# Changing an antibody's interface with UPF0349 protein SLU01_16170

The target is SLU01_16170, a small UPF0349 family protein from Bacilli. Its binding site spans several strands, nearby loops and both ends of the chain. The binder is an antibody Fv. Every structure and binding outcome here comes from a computer prediction, and none has been measured in an experiment.

Target sequence: MIVVNPIVEFCMSNLANGSQKTLEALEKDPNIDVLEYGCLSYCTKCAEGLYALVNGEVVEADTPEELTERIYQYIEENPLF

Starting antibody: VH: QVQLQESGPGLVKPSETLSLTCTVSGFSDSKDLWHWVRQAPGKGLEWLGVIDSDDNTAYNTPFTSRLTISVDTSKNQFSLKLSSVTAADTAVYYCARTTGTTLEHWGQGTLVTVSS VL: EIVLTQSPDFQSVTPKEKVTITCRASQSVIRFLHWYQQKPDQSPKLLIKHAQYLQSGIPSRFSGSGSGTDFTLTINSLEAEDAATYYCQQSYQLPFTFGQGTKLEIK

Computed backbone of the complex, before any changes:
Amino acid sequence: MIVVNPIVEFCMSNLANGSQKTLEALEKDPNIDVLEYGCLSYCTKCAEGLYALVNGEVVEADTPEELTERIYQYIEENPLF
Amino acid sequence: QVQLQESGPGLVKPSETLSLTCTVSGFSDSKDLWHWVRQAPGKGLEWLGVIDSDDNTAYNTPFTSRLTISVDTSKNQFSLKLSSVTAADTAVYYCARTTGTTLEHWGQGTLVTVSS
Amino acid sequence: EIVLTQSPDFQSVTPKEKVTITCRASQSVIRFLHWYQQKPDQSPKLLIKHAQYLQSGIPSRFSGSGSGTDFTLTINSLEAEDAATYYCQQSYQLPFTFGQGTKLEIK
């Protein structure tokens, strides 16, 4: 089975609100591709807590540690391809 | 920087096997994915298949019975064999590389003509 | 298999004008849609990955947008060297598929 790195995308506003620690943890993992961009279309998510897009789908949490855990769980349950 | 170069015969007879090699300089690590893509003259791009460093493959549906992709990491090469060719297999063949989902690095392409 | 349909197939464009090329997927590819430029007798070159990430060395006049099924490549002020064929490509699932291409010509 062909396996590709999952893609995790962060918005800069949410990084400033607290998801930076999650980004830093994921950047150390060579099996994950991390990207950043603006988050104008996700203002509601930024107000509700921390989030990232994992293979384009929203994953949310209240803390960076929980966000990291939920991202890994999502990747395991939802492989790309 | 990774570079790719296709090589092989430019002319293949109908019913025979098309065989190409892609030589990679700067071959990196176990997460590289190596693709073959072709383009018939005047037509669009057609994805053929992919191989990883563990010899796992995936082929486009029309080619599952005719296509074999293999890798030789000791030579920094991967290859394509397409059996039972017809004139419809005449195309420029490209090898390409990604570590993710985009084809960032392409060879220059090699034209293979299927003719009697 | 996911079919990508580009529009238009061909466009003749005056320099300095804005060009818009669309790509429609037969099902959602989320943001796994990429744009390539191919000049005559050259290999394709990646311009934009993941709908909007402009690649290093690509002029800022190129931009991409969209998610799901509808995607757009924009060239804000067309230059003569932009005459080429443009392809969208999805990587959401195997097999990878390309749009049929959009050929841009300079008037």

Residues are numbered sequentially along each chain, not by an antibody scheme. At the start, the heavy chain meets target Met1, Ile2, Val4 and Pro30, while the light chain covers target strand residues Ile7, Glu9, Leu35 and Tyr37, the loop around Gly56, and the terminal Leu80 and Phe81. Each mutant is built from the running best and compared with it.

1. What does heavy-chain T99R do? Computed binding stays about level. In CDR-H3, threonine only grazes target Asn5, whereas arginine makes a backbone-to-backbone hydrogen bond with it and also bonds to the backbone of target Pro30. Heavy-chain Lys31 loses its own bond to Pro30, so gain and loss may cancel. The start remains the running best.

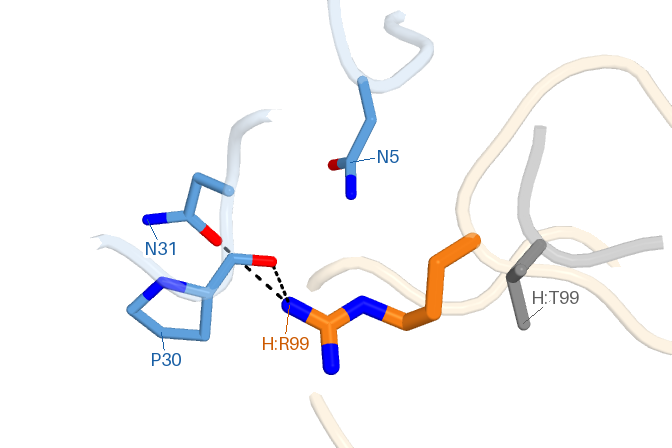
Heavy-chain T99R, with the old side chain gray, the new one orange, and target Asn5, Pro30 and Asn31 blue. The close-ups each come from a single predicted structure, whose polar contacts are dashed; the text follows the consensus of the predictions, so the two can differ.

2. How does light-chain Y92L fare? The calculation has no clear preference, and tyrosine stays. Either side chain at this CDR-L3 position only brushes target Leu80 and Phe81, which may be why the swap matters little. Light-chain Arg31 gains contact with target Tyr37, without evident benefit.

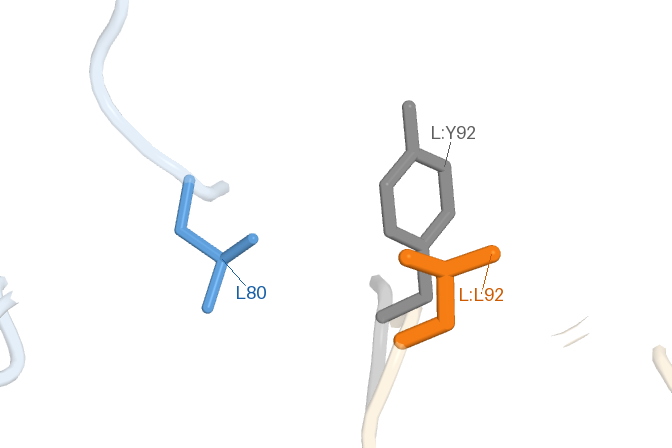
Light-chain Y92L beside target Leu80.

3. What about heavy-chain D52F with light-chain H50M? Computed binding drops sharply. Beforehand, the CDR-H2 aspartate rests against target Ile2, and the CDR-L2 histidine against target Ile7 and Leu35. Greasier side chains might seem to suit such partners, but the mutant cannot be placed reliably on the target, and neither change can be blamed alone.

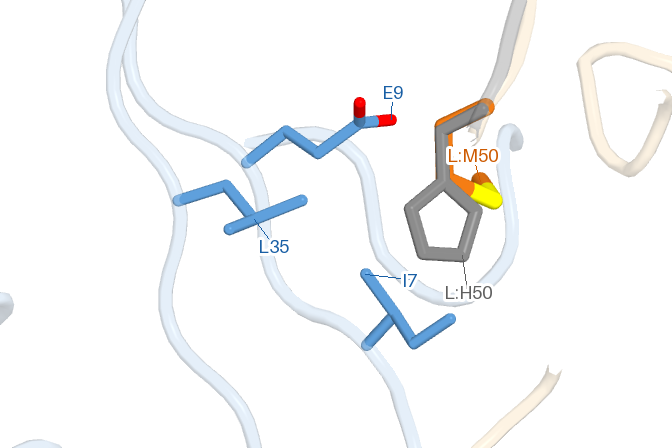
Light-chain H50M, laid onto the earlier design's pose, with target Ile7, Glu9 and Leu35.

4. What comes of heavy-chain K31M, L33F and T57W plus light-chain Q93K? The set is strongly disfavored by the calculation. In CDR-H1, Lys31 had hydrogen-bonded to the backbone of target Pro30, and Leu33 had nestled against target Ile2 and Val4. The other two positions hardly reached the target. Losing a polar group and adding bulky rings could spoil the fit, but the new pose is too uncertain to tell.

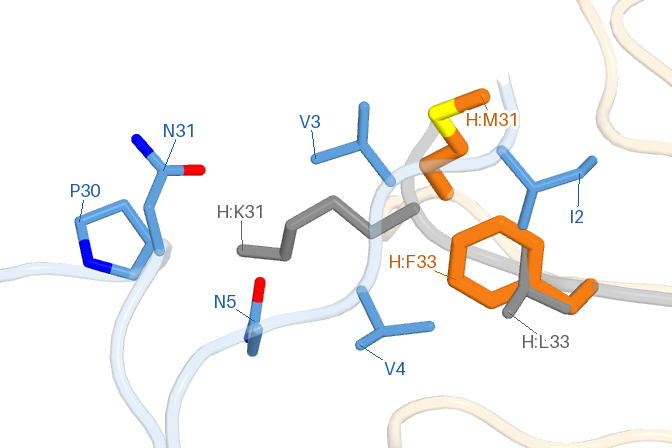
Heavy-chain K31M and L33F, laid onto the earlier design's pose, near target Ile2, Val4 and Pro30.

5. And heavy-chain K31D, L33I and T99E, again with light-chain Q93K? Computed binding goes down. Two acids arrive at positions that faced target Pro30 and Asn5, and the side chain against target Ile2 and Val4 changes shape. Unlike lysine, a charged aspartate side chain cannot donate a hydrogen bond, though with no dependable pose the cause stays open.

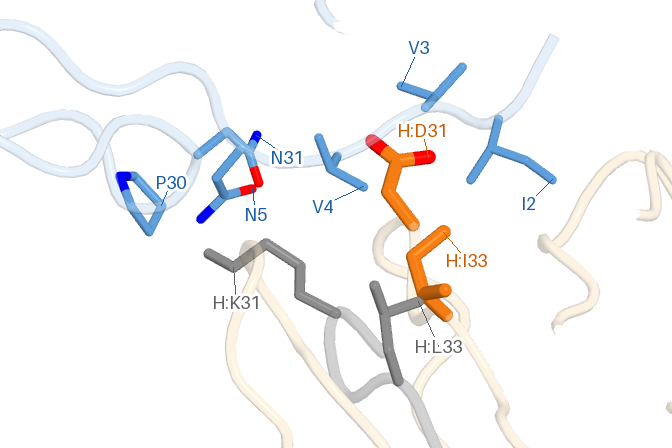
Heavy-chain L33I and K31D near target Ile2, Val4, Asn5 and Pro30.

6. What happens with light-chain I30N? Computed binding goes up, and this mutant becomes the running best. The CDR-L1 isoleucine lay against target Gly56 and Glu57. Asparagine keeps the glycine contact and hydrogen-bonds to the glutamate, so an amide appears to suit this polar loop. The gain comes even though heavy-chain Lys31 loses its bond to target Pro30.

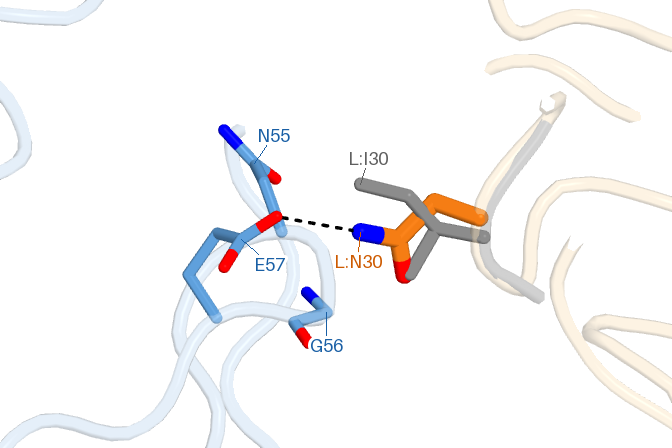
Light-chain I30N with target Asn55, Gly56 and Glu57.

7. How do heavy-chain V50P and light-chain H50Q do together? The pair is favored by the calculation, and both are carried forward. Proline touches target Ile2 as valine did, although heavy-chain Asp52 loses that contact. Glutamine retains histidine's packing against target Ile7 and Leu35 and adds a hydrogen bond to target Glu9. That bond is a plausible source of the gain, but this mutant does not separate the changes.

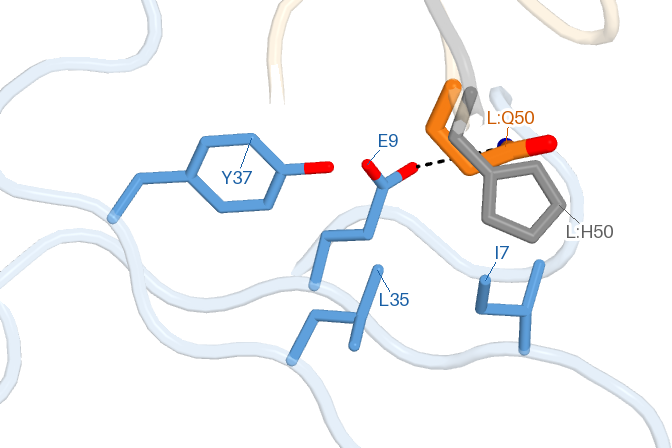
Light-chain H50Q with target Ile7, Glu9, Leu35 and Tyr37.

8. What if light-chain N30I brings isoleucine back? Computed binding falls, so asparagine stays. The hydrogen bond to target Glu57 disappears, and isoleucine only skims the loop from Asn55 to Glu57. This supports the value of a polar contact here in this background.

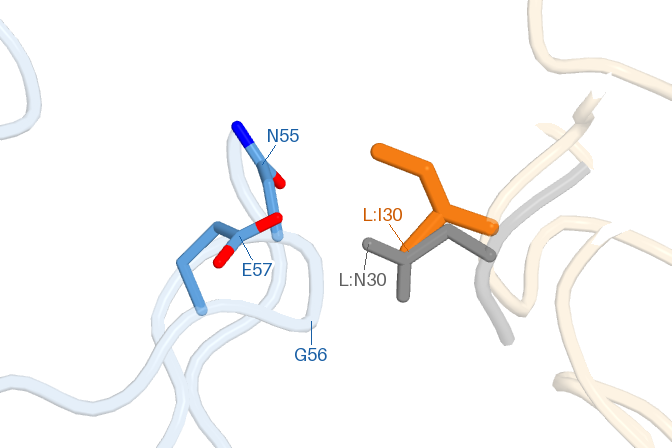
Light-chain N30I beside target Asn55, Gly56 and Glu57.

9. What is the effect of heavy-chain T101Y with light-chain Y53L? The calculation strongly disfavors them. In CDR-H3, tyrosine keeps threonine's contacts with target Val4 and Phe81, adds Ile7 and Leu80, and bonds to the Asn5 backbone. In CDR-L2, leucine still meets target Leu35 and Tyr37. However, light-chain Lys49 loses target Leu35, and light-chain Gln50 loses target Ile7. The new ring may crowd its neighbors, but the contacts do not readily explain so large a drop.

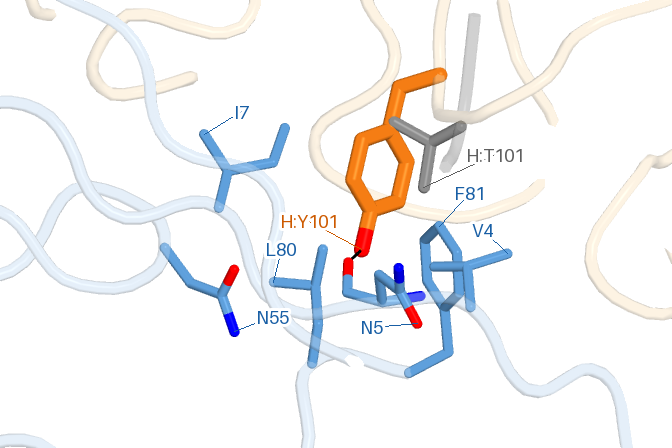
Heavy-chain T101Y among target Val4, Asn5, Ile7, Leu80 and Phe81.

10. Where do heavy-chain T57Y and light-chain N30S lead? Computed binding goes down steeply, and no trustworthy pose emerges. Serine may be too short to reproduce asparagine's bond to target Glu57, while tyrosine adds bulk where the CDR-H2 threonine scarcely met target Ile2. Either or both could be responsible.

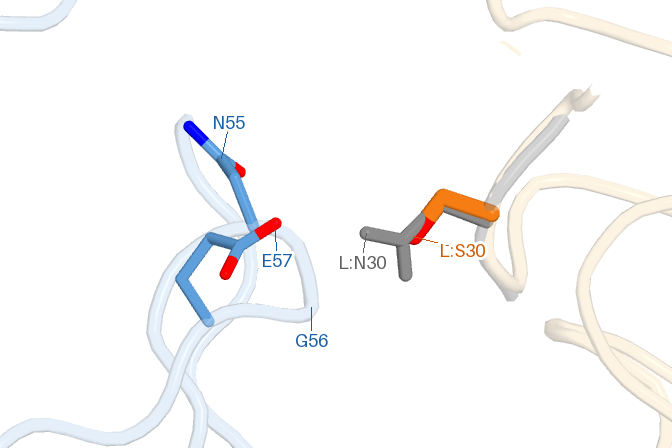
Light-chain N30S, laid onto the earlier design's pose, with target Asn55, Gly56 and Glu57.

11. What does light-chain Q50H do alone? It is disfavored by the calculation, and glutamine is kept. Histidine still covers target Ile7 and Leu35 but lacks the bond to Glu9. Light-chain Asn30 also loses its bond to target Glu57, and light-chain Arg31 and Lys49 lose packing contacts. Glutamine seems to help seat this whole patch in the running best.

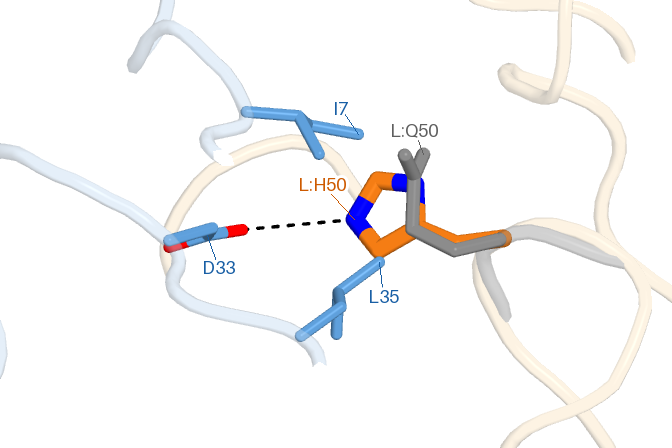
Light-chain Q50H, with the old binder laid onto the new pose, near target Ile7, Asp33 and Leu35.

12. How about light-chain S91Y? Computed binding falls a long way. The small CDR-L3 serine makes only glancing contact with target Leu80 and Phe81, and with tyrosine the antibody has no well-defined placement. There may simply be no room for a ring here.

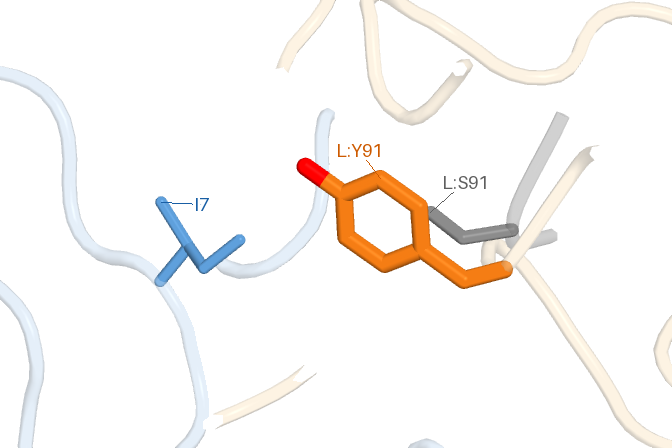
Light-chain S91Y near target Ile7.

13. What follows from heavy-chain L33Y and N56R with light-chain R31N and Y53H? The combination is heavily disfavored by the calculation. All four original residues engaged the target: leucine at Ile2 and Val4, asparagine at the Met1 backbone, arginine in a salt bridge with Glu9, and tyrosine at Leu35 and Tyr37. A neutral amide cannot keep that salt bridge, but the pose is unresolved and the loss cannot be assigned to one change.

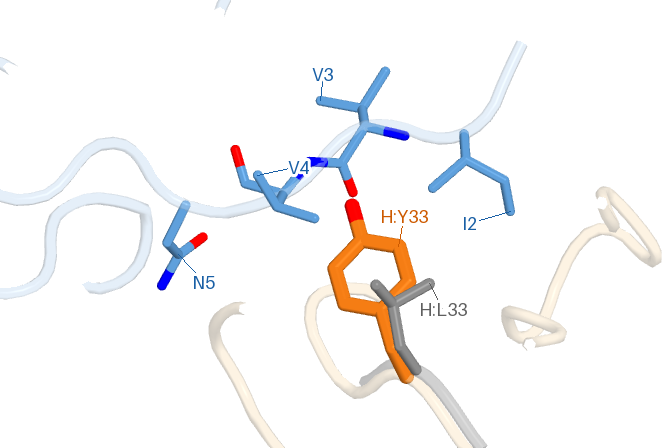
Heavy-chain L33Y, laid onto the earlier design's pose, with target Ile2, Val3, Val4 and Asn5.

14. What about heavy-chain P50V and T98D with light-chain N30I and Q50H? Computed binding goes up, making this the running best. Valine keeps proline's contact with target Ile2. Isoleucine gives up the bond to target Glu57 and lies against Asn55 and Gly56, while histidine bonds to target Asp33 where glutamine bonded to Glu9. Elsewhere, heavy-chain Gly100 gains a backbone bond with target Asn5, heavy-chain Thr101 bonds to target Asp33, and heavy-chain Asp52 regains target Ile2, though some other packing is lost. Three of the changes restore starting residues, leaving T98D as the sole difference from the start. Neither threonine nor aspartate there contacts the target steadily, so it probably acts indirectly, perhaps by shaping CDR-H3.

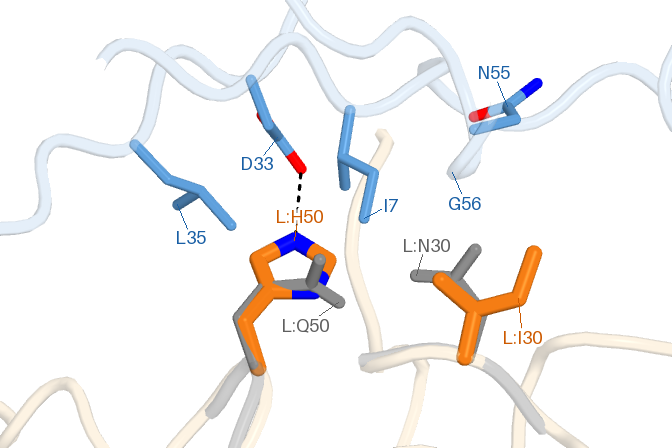
Light-chain Q50H and N30I, with the old binder laid onto the new pose, near target Ile7, Asp33, Leu35, Asn55 and Gly56.

15. How do light-chain Y92N and L94F fare? Computed binding drops sharply, and neither is kept. In CDR-L3, asparagine gives up tyrosine's packing against target Leu80 and only grazes Phe81. Phenylalanine keeps leucine's contact with target Phe81 and reaches Ile2, while heavy-chain Lys31 gains bonds to target Asn5 and Pro30. Uncovering Leu80 or crowding Phe81 might outweigh those additions.

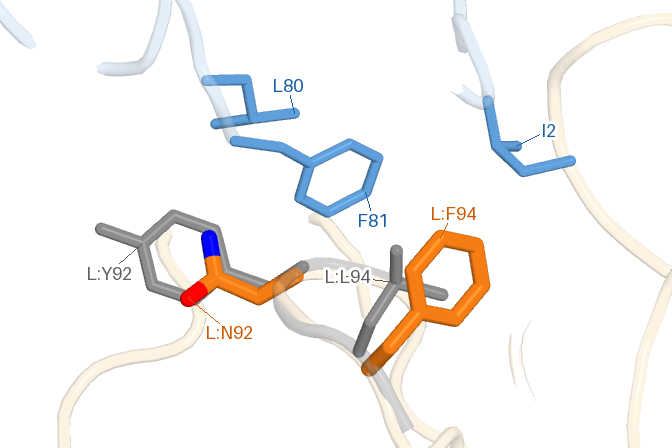
Light-chain L94F and Y92N with target Ile2, Leu80 and Phe81.

The best design overall is mutant 14. The calculation favors it far above the start, from which it differs only by heavy-chain T98D.

Final antibody: VH: QVQLQESGPGLVKPSETLSLTCTVSGFSDSKDLWHWVRQAPGKGLEWLGVIDSDDNTAYNTPFTSRLTISVDTSKNQFSLKLSSVTAADTAVYYCARDTGTTLEHWGQGTLVTVSS VL: EIVLTQSPDFQSVTPKEKVTITCRASQSVIRFLHWYQQKPDQSPKLLIKHAQYLQSGIPSRFSGSGSGTDFTLTINSLEAEDAATYYCQQSYQLPFTFGQGTKLEIK

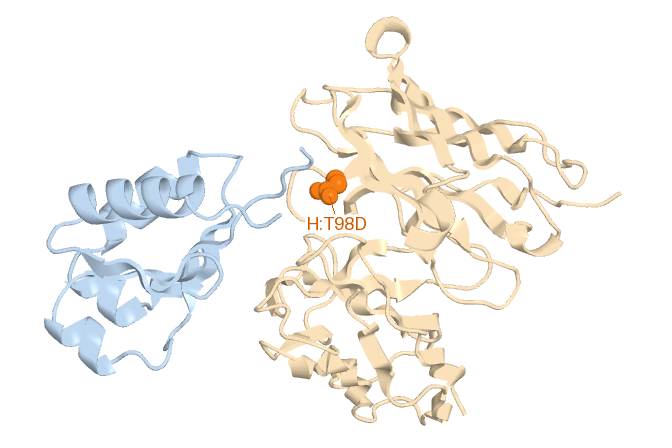
The whole final complex, with the target pale blue, the binder pale orange, and the changed side chain of heavy-chain T98D as orange spheres.

For this target, the predictions favor hydrophobic cover combined with well-placed polar contacts. Light-chain Phe32, Tyr53, Tyr92 and Leu94 supply aromatic or aliphatic surfaces for target Ile7, Leu35, Leu80 and Phe81, while the positive light-chain Arg31 pairs with target Glu9. Heavy-chain Val50, Asp52 and Asn56, all modest in size, hold the target's first two residues. Aspartate is favored at heavy-chain position 98, accompanied by hydrogen bonds from neighboring CDR-H3 residues to target Asn5 and Asp33.

Other preferences appear to depend on context. With heavy-chain Thr98, the predictions favor amides at light-chain positions 30 and 50, which reach target Glu57 and Glu9. With heavy-chain Asp98, isoleucine and histidine serve well there, and the amides are untested. The predictions argue against tyrosine at light-chain position 91. Less certainly, because these changes came in groups, they also argue against new aromatic rings at heavy-chain positions 33, 52, 57 and 101 or light-chain position 94, even where a ring adds contacts.